# Substitutions in an antibody Fv against a DUF5640 protein

The target is a bacterial DUF5640 domain-containing protein: MKKTLLISMLIAMMSITLTSCDPDDDYYYYDAPFLGSWMSDDHSSSFTFYANGTGVYTDFYTNSSTSITWEADDYNLWIYPNDGWGDTWSYQWDVYGNTLELFDLDYGGYIYYYAY

The starting Fv, numbered sequentially along each chain: VH: EVQLVESGGGLVQPGGSLRLSCAASGFPFKHYNMNWVRQAPGKGLEWVGEIWVKPQSYTTHYAESVKGRFTISRDDSKNSLYLQMNSLKTEDTAVYYCARLPERSGLKTPHKVKPEPWGQGTTVTVSS VL: DIVMTQTPLSLSVTPGQPASISCKSSQSLVDSNGYTYLNWVLQKPGQSPQRLIYEASNRVSGVPDRFSGSGSGTDFTLKISRVEAEDVGVYYCMQRYSGGTFGQGTKLEIK

The predicted pose of the binder on its target:
């Protein structure tokens, strides 16, 4: 890791024992449990997360897709839409079975995504 | 406990300079855009400017009233936000706050919105 | 800068009576996807501002049902159907379409 992007606490054993999470690290977690494609339970949106810290958010209500970048640690997921607005979407994440659970750190509340 | 603590305020003459600092703790500062807001005596809140996160290229924006005179910067390794104020005017007299301000929601099912953290403020007085 | 104009600047209300605050922006706050970047916040005496309404009409969770927001484009309204003593403070509209701008504030007092 280097890195701050520090998913995978236990199993990855990414012994990125380097002293600090440095944004200049080109380090990515290949085994992050939330990698892949996820559809919201009401089918209004989807996320795709790639291992290189990029991804796509799709809003089916407006039929629009936005590229994103993301950073994460064992508990938190920060998403940066590449749409010119500068927002940070902040979540706590958990993955169990085929479910991605996001708790919105700014607005509160849970939303559930399912692998597809 | 989330905290934002401003410092560096004081009395300064017109035309002078002053640098404010804001120490952040209790949240992962480097992942959040930060703002300066001021409030002149007996007046309402006035947005001064913002700085975005590193993934958004540390982009800055300023209110027209301060553009060209004030510079916002951040040091994510120190969890610190800064406001460099140059060419100060008497109308810059105010209490200055650092704060997180509302951002768009990425989810379609917002449930709760927590209060955005603000500091206690630091006073800048520009007077002859 | 986008200018935000609030009316009235001061409001004195008998408990239990309604209150209404208007906010007008100098340009549309609606993006191409239809999202409206208008917030209503309340600064109670001695406290940090707290958000009441986001995206013009959506009540923040935990904010009483007596608060409601409406409007789109450039004209926005915050309504309190039945004012209570705890509602005193200064109400601001705030845009986040481009940078940020607060309205002048509306001071709500109890008569």
């Amino acid at each position: 890791m280097k890195k701050t992007l520090l998913i995978s606490m236990l199993i990855a054993m990414m012994s990125i024992t380097l002293t600090s999470c440095d944004p200049d690290d080109d380090y990515y977690y290949y085994d992050a449990p939330f990698l892949g494609s996820w559809m919201s339970d009401d089918h209004s949106s989807s996320f795709t997360f790639y291992a290189n810290g990029t991804g796509v958010y799709t809003d089916f209500y407006t039929n629009s897709s936005t590229s994103i970048t993301w950073e994460a640690d064992d508990y938190n997921l920060w998403i940066y839409p590449n749409d010119g607005w500068g927002d940070t979407w902040s979540y706590q994440w958990d993955v169990y079975g085929n479910t991605l659970e996001l708790f919105d750190l700014d607005y509160g509340g849970y939303i559930y995504y399912y692998a597809y | 406990e989330v905290q934002l603590v401003e410092s560096g305020g004081g009395l300064v003459q017109p035309g002078g300079s002053l640098r404010l600092s804001c120490a952040a703790s209790g949240f992962p500062f480097k992942h959040y855009n930060m703002n300066w807001v001021r409030q002149a005596p007996g007046k309402g809140l006035e947005w001064v400017g913002e700085i975005w996160v590193k993934p958004q290229s540390y982009t800055t924006h300023y209110a027209e009233s301060v553009k060209g005179r004030f510079t916002i910067s951040r040091d994510d390794s120190k969890n610190s936000l800064y406001l460099q104020m140059n060419s100060l005017k008497t109308e810059d007299t105010a209490v200055y706050y650092c704060a997180r301000l509302p951002e768009r929601s990425g989810l379609k099912t917002p449930h709760k919105v927590k209060p955005e953290p603000w500091g206690q403020g630091t006073t800048v007085t520009v007077s002859s | 800068d986008i200018v935000m104009t609030q009316t009235p600047l001061s409001l004195s209300v008998t408990p239990g009576q309604p209150a209404s605050i208007s906010c007008k922006s100098s340009q549309s706050l609606v993006d191409s996807n239809g999202y409206t970047y208008l917030n209503w916040v309340l600064q109670k005496p001695g406290q940090s501002p707290q958000r009441l309404i986001y995206e013009a009409s959506n009540r923040v969770s935990g904010v009483p049902d007596r608060f409601s927001g409406s409007g789109s484009g450039t004209d926005f309204t915050l309504k309190i159907s039945r004012v209570e003593a705890e509602d005193v403070g200064v109400y601001y509209c705030m845009q986040r379409y481009s940078g940020g701008t607060f309205g002048q504030g509306t001071k709500l007092e109890i008569k």

All structures here are modelled, and the effects on binding are computed estimates that no experiment has tested.

## Step 1: VH P55F

Q: VH Pro55, in CDR-H2, rests against target Tyr80. Does P55F compromise predicted binding relative to the starting design, our first baseline?

A: Yes, it compromises it, so proline stays. The variant has no reliable pose, but a phenyl ring may be too large for this spot.

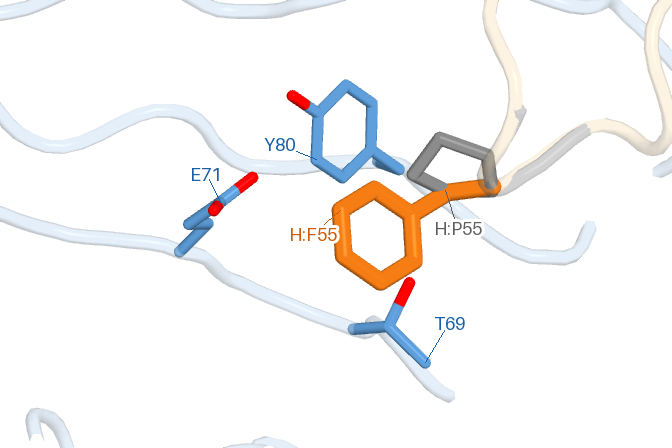
VH P55F near target Thr69, Glu71 and Tyr80, with the old side chain gray, the new one orange and the target's residues blue. Here and below, any dashes link polar atoms that lie close in one sampled model; the text follows the consensus of the predictions, so the two can differ.

## Step 2: VH H31F and Y32S

Q: In CDR-H1, VH His31 hydrogen-bonds to target Glu71 and Tyr80, lies against Glu71 and Trp78, and bonds through its backbone to Thr88. VH Tyr32 touches and hydrogen-bonds to target Ser90. Evaluate H31F with Y32S: better, worse or equivalent?

A: A worse binder, by prediction. The new contacts are uncertain, though phenylalanine cannot make histidine's side-chain hydrogen bonds, and serine may be too short to replace tyrosine.

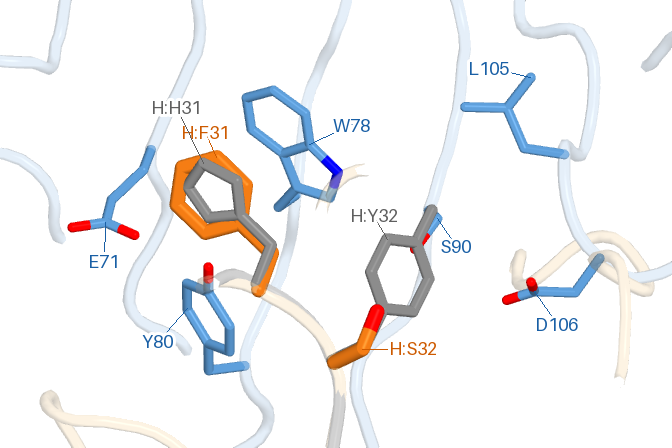
VH H31F and Y32S, laid onto the baseline pose near target Glu71, Trp78, Tyr80 and Ser90.

## Step 3: VH H31W and V53I

Q: VH His31 and VH Val53, in CDR-H2, both contact target Tyr80. How would you characterise the impact of H31W with V53I on the bound state?

A: The modelled bound state is greatly destabilised. No dependable pose emerges. Lost histidine bonds or crowding around target Tyr80 could be responsible, but the two substitutions cannot be separated.

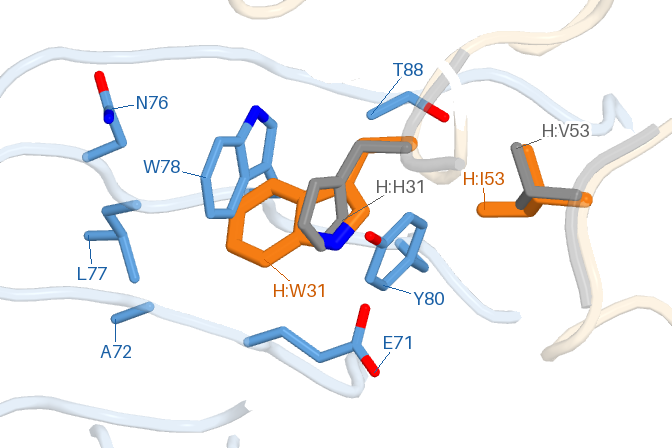
VH H31W and V53I, laid onto the baseline pose near target Glu71, Trp78 and Tyr80.

## Step 4: VH H31L

Q: Now VH His31, the partner of target Glu71, Trp78 and Tyr80, changes alone. Is H31L expected to enhance or reduce affinity?

A: It is expected to reduce it sharply. Leucine cannot be placed with confidence, but it is about histidine's size, which suggests that the site needs the flat, hydrogen-bonding imidazole ring.

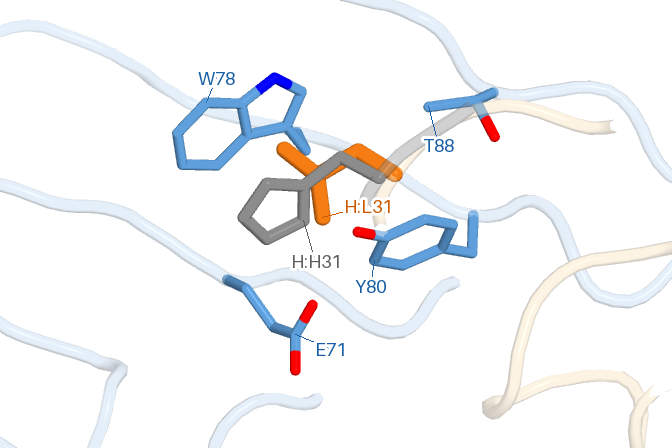
VH H31L, laid onto the baseline pose near target Glu71, Trp78, Tyr80 and Thr88.

## Step 5: VH R104E and G106D

Q: In CDR-H3, VH Arg104 leans on target Trp85 and Asp87, holding the latter by a salt bridge and a backbone hydrogen bond. The backbone of VH Gly106 bonds to target Tyr57. Do R104E and G106D compromise predicted binding?

A: Yes, they do. The pose is unresolved, but two new carboxylates are plausibly repelled by this acidic target, and losing glycine may also strain the loop.

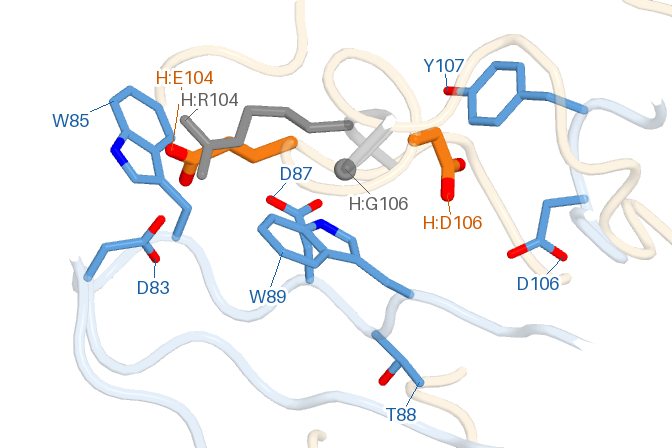
VH R104E and G106D, laid onto the baseline pose near target Asp83, Trp85 and Asp87.

## Step 6: VH K30S

Q: VH Lys30, in CDR-H1, has no consistent contact with the target. Does K30S make a better, worse or equivalent binder?

A: A worse one is predicted. There is no trustworthy pose, and the contacts do not explain the loss. Longer-range attraction between lysine and the acidic target is one possibility.

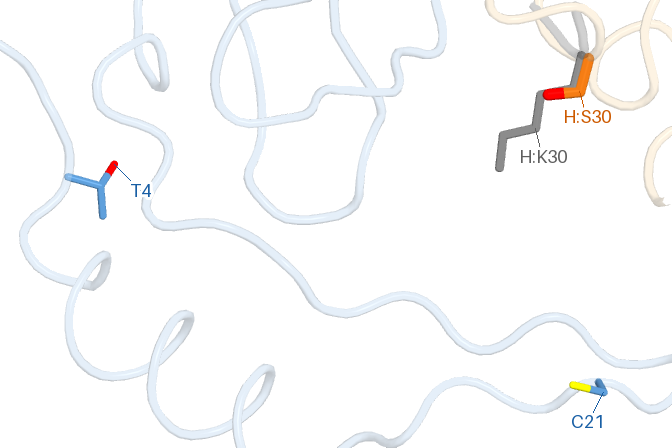
VH K30S, shown with target Thr4 and Cys21.

## Step 7: VH S105W and VL Y97V

Q: VH Ser105, in CDR-H3, sits against target Tyr107, and VL Tyr97, in CDR-L3, against target Trp85. What do S105W and Y97V do to the bound state?

A: They are predicted to destabilise it. With the geometry uncertain, we can only infer that a rigid indole fits poorly, or that valine cannot cover target Trp85 as tyrosine does.

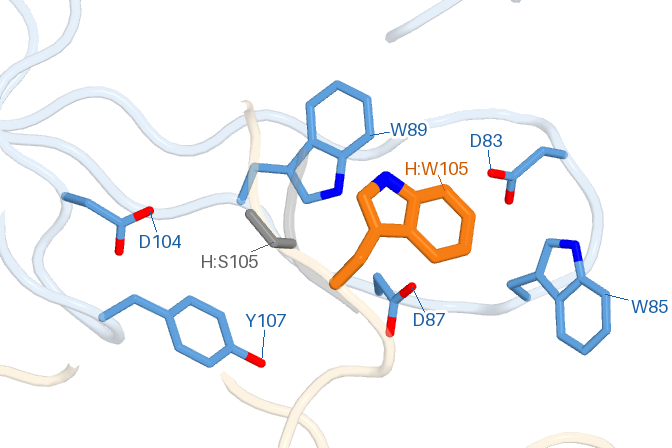
VH S105W, shown with target Trp85, Asp87, Trp89 and Tyr107.

## Step 8: VH H31F and Y32H

Q: Recall that VH His31 bonds to target Glu71 and Tyr80, and VH Tyr32 to target Ser90. Should we expect H31F with Y32H to raise or lower affinity?

A: Lower affinity is expected, again without a settled pose. Keeping a polar ring at VH position 32 does not rescue H31F, which fits a need for the hydrogen bonds of VH His31.

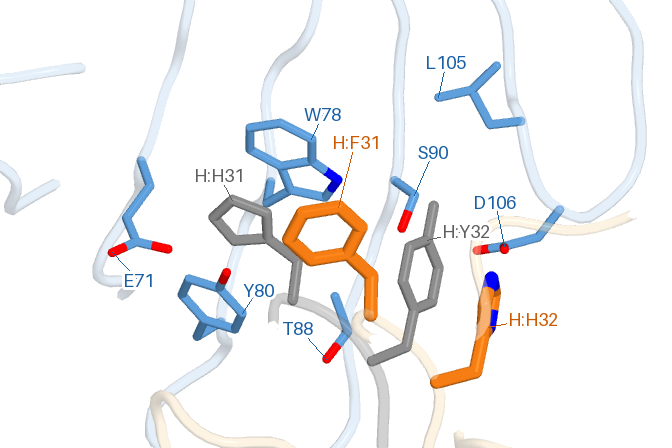
VH H31F and Y32H, shown with target Glu71, Trp78, Tyr80 and Ser90.

## Step 9: VH V113A

Q: VH Val113, in CDR-H3, touches target Tyr107, and their backbones share a hydrogen bond. Does V113A compromise binding relative to the baseline?

A: No, it is a predicted improvement and becomes the baseline. Alanine still touches target Tyr107, without the backbone bond. VH His111 gains contact with target Gly108, while VH Gly106 loses its bond to target Tyr57. The smaller side chain may let the loop settle more comfortably.

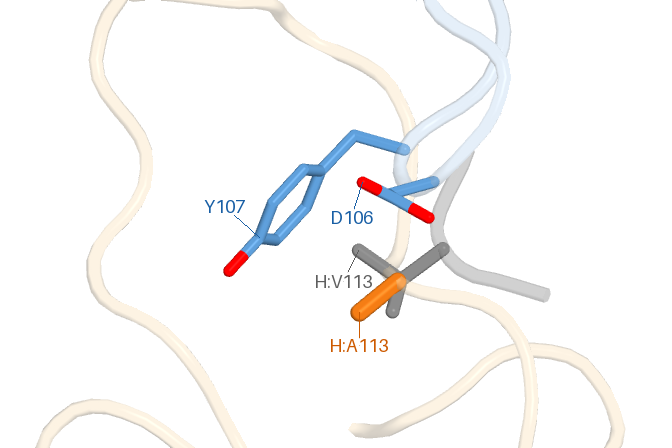
VH V113A beside target Asp106 and Tyr107.

## Step 10: VH K54Q and A113S

Q: VH Lys54, in CDR-H2, has no lasting target contact, and VH Ala113 rests on target Tyr107. Evaluate K54Q with A113S: better, worse or equivalent?

A: A worse binder, by prediction. Glutamine finds no steady partner either, and serine only grazes target Asp106 and Tyr107. VH Arg100 loses its salt bridge to target Asp106, and VH Glu103 and Thr109 stop packing against target Asp87 and Tyr107, respectively. A hydroxyl may suit this aromatic contact poorly, though the lost positive charge could also matter.

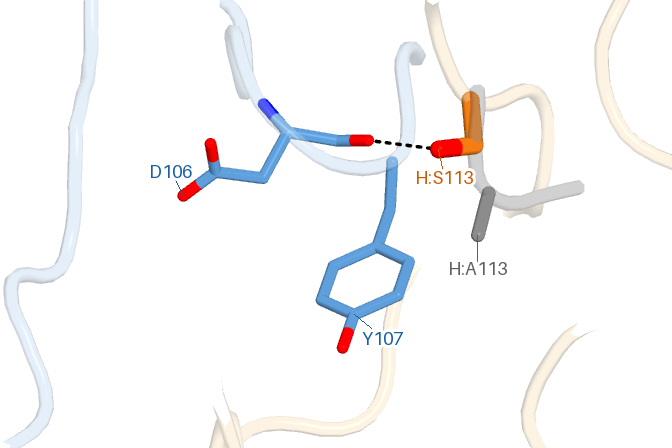
VH A113S beside target Asp106 and Tyr107.

## Step 11: VH N33S and VL N33D

Q: VH Asn33, in CDR-H1, hydrogen-bonds to the backbone of target Gly86, while VL Asn33, in CDR-L1, brushes target Thr62. How do VH N33S and VL N33D affect the bound state?

A: The modelled bound state is stabilised, and both are carried forward. Each new residue keeps its predecessor's contact. VH Trp52 now reaches target Gly84, and VH Leu107 target Trp89. Hydrogen bonds from VH Gln56 to target Pro81 and VH Glu103 to target Tyr107 disappear, as does the contact of VL Asp31 with target Trp85. Serine may allow a closer approach to the target loop, but neither substitution is tested alone.

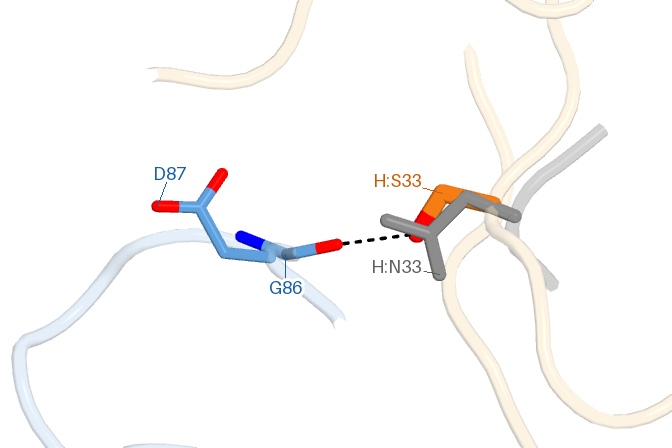
VH N33S beside target Gly86 and Asp87.

## Step 12: VH H31Y and R104N

Q: VH His31 retains its bonds to target Glu71 and Tyr80, and VH Arg104 now forms salt bridges with target Asp83 and Asp87. Is H31Y with R104N expected to enhance or reduce affinity?

A: It is expected to reduce it greatly. The Fv adopts a different pose, with VH Tyr31 against target Gly36, Thr48 and Tyr50 and bonded to target Ser37 and Ala51. VH Asn104 has no steady partner. Removing two polar anchors together probably undermines the original fit.

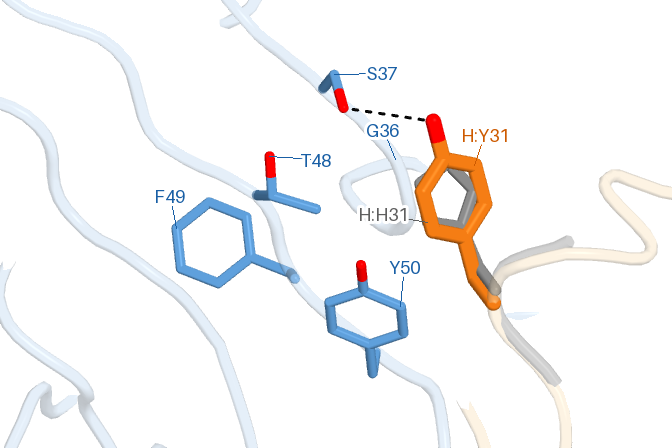
VH H31Y near target Gly36, Ser37, Thr48 and Tyr50, with the baseline laid onto the variant's pose.

## Step 13: VH P55V and H111N

Q: VH Pro55 touches target Tyr80, and VH His111, in CDR-H3, lies along target Tyr107, Gly108 and Gly109. Do P55V and H111N compromise predicted binding?

A: No, the variant roughly matches the baseline, which stays. Valine contacts target Thr69, Glu71 and Tyr80, while asparagine touches target Gly108 and bonds to its backbone. VH Lys30 gains a salt bridge to target Asp25 as VH Arg104 loses one to target Asp83. Against target Tyr107, VH Glu103 replaces VH Thr109 and Ala113. Gains and losses seem to cancel.

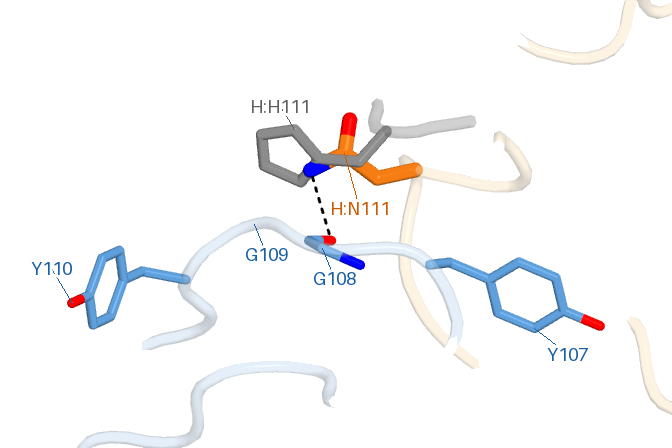
VH H111N beside target Tyr107, Gly108 and Gly109.

## Step 14: VH V53E and R100Y

Q: VH Val53 rests on target Tyr80, and VH Arg100, in CDR-H3, pairs with target Asp106. Do V53E and R100Y give a better, worse or equivalent binder?

A: A far worse one is predicted, with no reliable pose. Glutamate brings charge to a nonpolar contact, and tyrosine cannot form the salt bridge. Either could account for the loss.

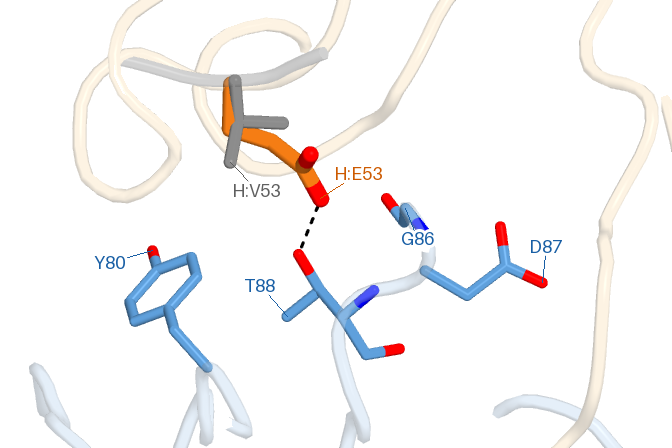
VH V53E, shown with target Tyr80, Gly86 and Asp87.

## Step 15: VH E103D and H111G

Q: In CDR-H3, VH Glu103 bonds to the backbone of target Thr88 and presses against the like-charged target Asp87. VH His111 lies along target Tyr107 to Gly109. How would you characterise the impact of E103D with H111G?

A: The bound state is predicted to be stabilised, and both join the baseline. Aspartate loses the Thr88 bond, stays against target Asp87 and also lies near target Asp106. Glycine only skims target Tyr107 and Gly109, and VH Arg104 loses its bridge to target Asp83. These contacts do not explain the gain, though glycine might relieve strain in the loop.

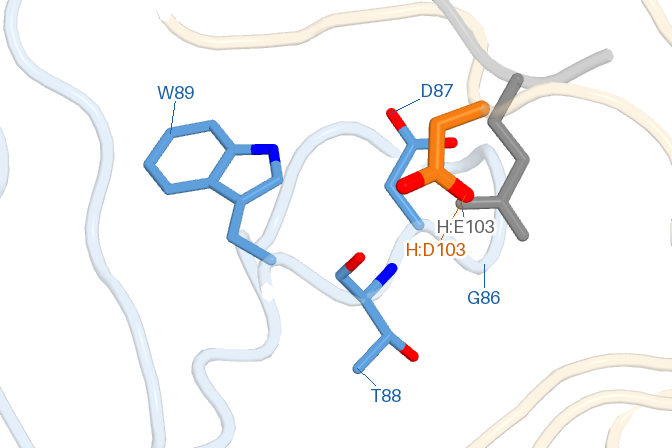
VH E103D near target Asp87, Thr88 and Trp89.

## Step 16: VH S105R and P110D

Q: VH Ser105 now hydrogen-bonds to target Trp89 and, through its backbone, to target Asp87. VH Pro110, also in CDR-H3, touches target Gly109. Is S105R with P110D expected to enhance or reduce affinity?

A: It is expected to enhance it, and both are kept. Arginine lies against target Tyr107 without serine's bonds, while aspartate scarcely meets target Gly109. VH Leu107 gains contact with target Tyr113, and VH Thr109 with target Gly109. Together the substitutions may seat the loop better on the target's strands.

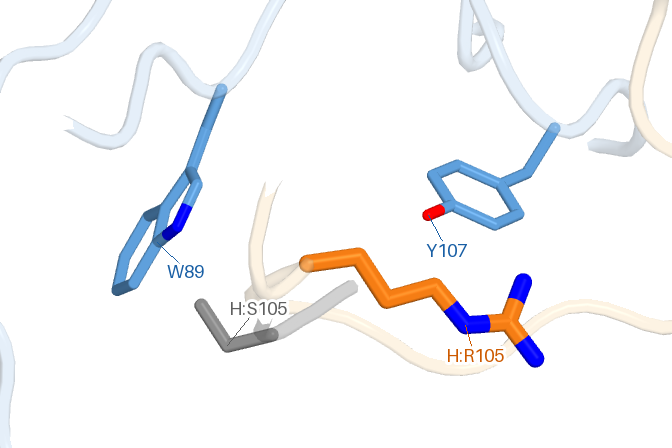
VH S105R near target Trp89 and Tyr107, with the earlier binder laid onto the variant's pose.

## Step 17: VH T109S and VL Y97F

Q: VH Thr109, in CDR-H3, bonds to the backbone of target Gly108 and touches target Gly109 and Ile111. VL Tyr97 now only brushes target Trp85. Do T109S and Y97F compromise predicted binding?

A: Yes, so neither is kept. Serine retains the bond and the Gly109 contact but misses target Ile111, and phenylalanine still brushes target Trp85. Packing is lost between VH Pro28, His31 and Leu107 and target Trp78, Glu71 and Tyr113, respectively, despite new contacts from VH Tyr32, Asp103 and Arg105. Threonine's methyl group may matter, although the missing VL hydroxyl cannot be ruled out.

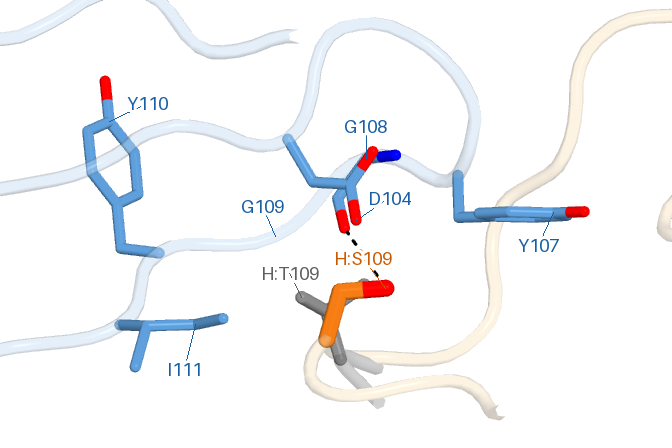
VH T109S beside target Gly108, Gly109 and Ile111.

## What this target wants from a binder

The best design is that of step 16, carrying VH N33S, E103D, S105R, P110D, H111G and V113A with VL N33D. It is predicted to bind far better than the start, and its interface is modelled with confidence.

Its sequence: VH: EVQLVESGGGLVQPGGSLRLSCAASGFPFKHYSMNWVRQAPGKGLEWVGEIWVKPQSYTTHYAESVKGRFTISRDDSKNSLYLQMNSLKTEDTAVYYCARLPDRRGLKTDGKAKPEPWGQGTTVTVSS VL: DIVMTQTPLSLSVTPGQPASISCKSSQSLVDSDGYTYLNWVLQKPGQSPQRLIYEASNRVSGVPDRFSGSGSGTDFTLKISRVEAEDVGVYYCMQRYSGGTFGQGTKLEIK

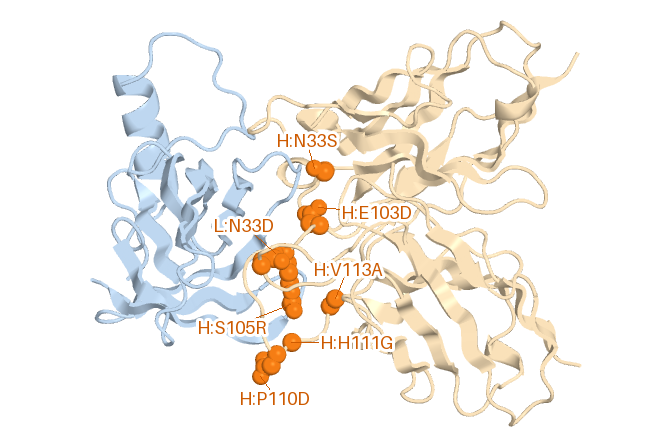
The whole final complex, with the target pale blue, the binder pale orange and the side chains that differ from the start as orange spheres.

The predictions favour an interface carried almost entirely by VH. The clearest preference is histidine at VH position 31, facing target Glu71, Trp78 and Tyr80, since every variant replacing it fares worse. Nearby, they favour compact nonpolar residues at VH 53 and 55 against target Tyr80, and lysine at VH 30, which pairs with target Asp26 in the final model. VH Ser33 and Trp52 hold the target loop around Gly86.

In CDR-H3, the favoured design keeps VH Arg100 for target Asp106 and VH Arg104 for target Trp85 and Asp87. Hydrophobic VH Leu107 sits among target Phe47, Tyr57, Tyr91, Ile111 and Tyr113, and VH Thr109 adds packing and a hydrogen bond. Target Tyr107 is met by VH Arg105, VL Tyr54 and a small nonpolar alanine at VH 113.

The predictions argue against a large ring at VH 55 and, less certainly because the substitutions come in pairs, against removing VH Arg100 or Arg104 or placing acids at VH 53, 104 or 106. Negative charge appears to be a matter of position, since the best design carries aspartates at VH 103, VH 110 and VL 33.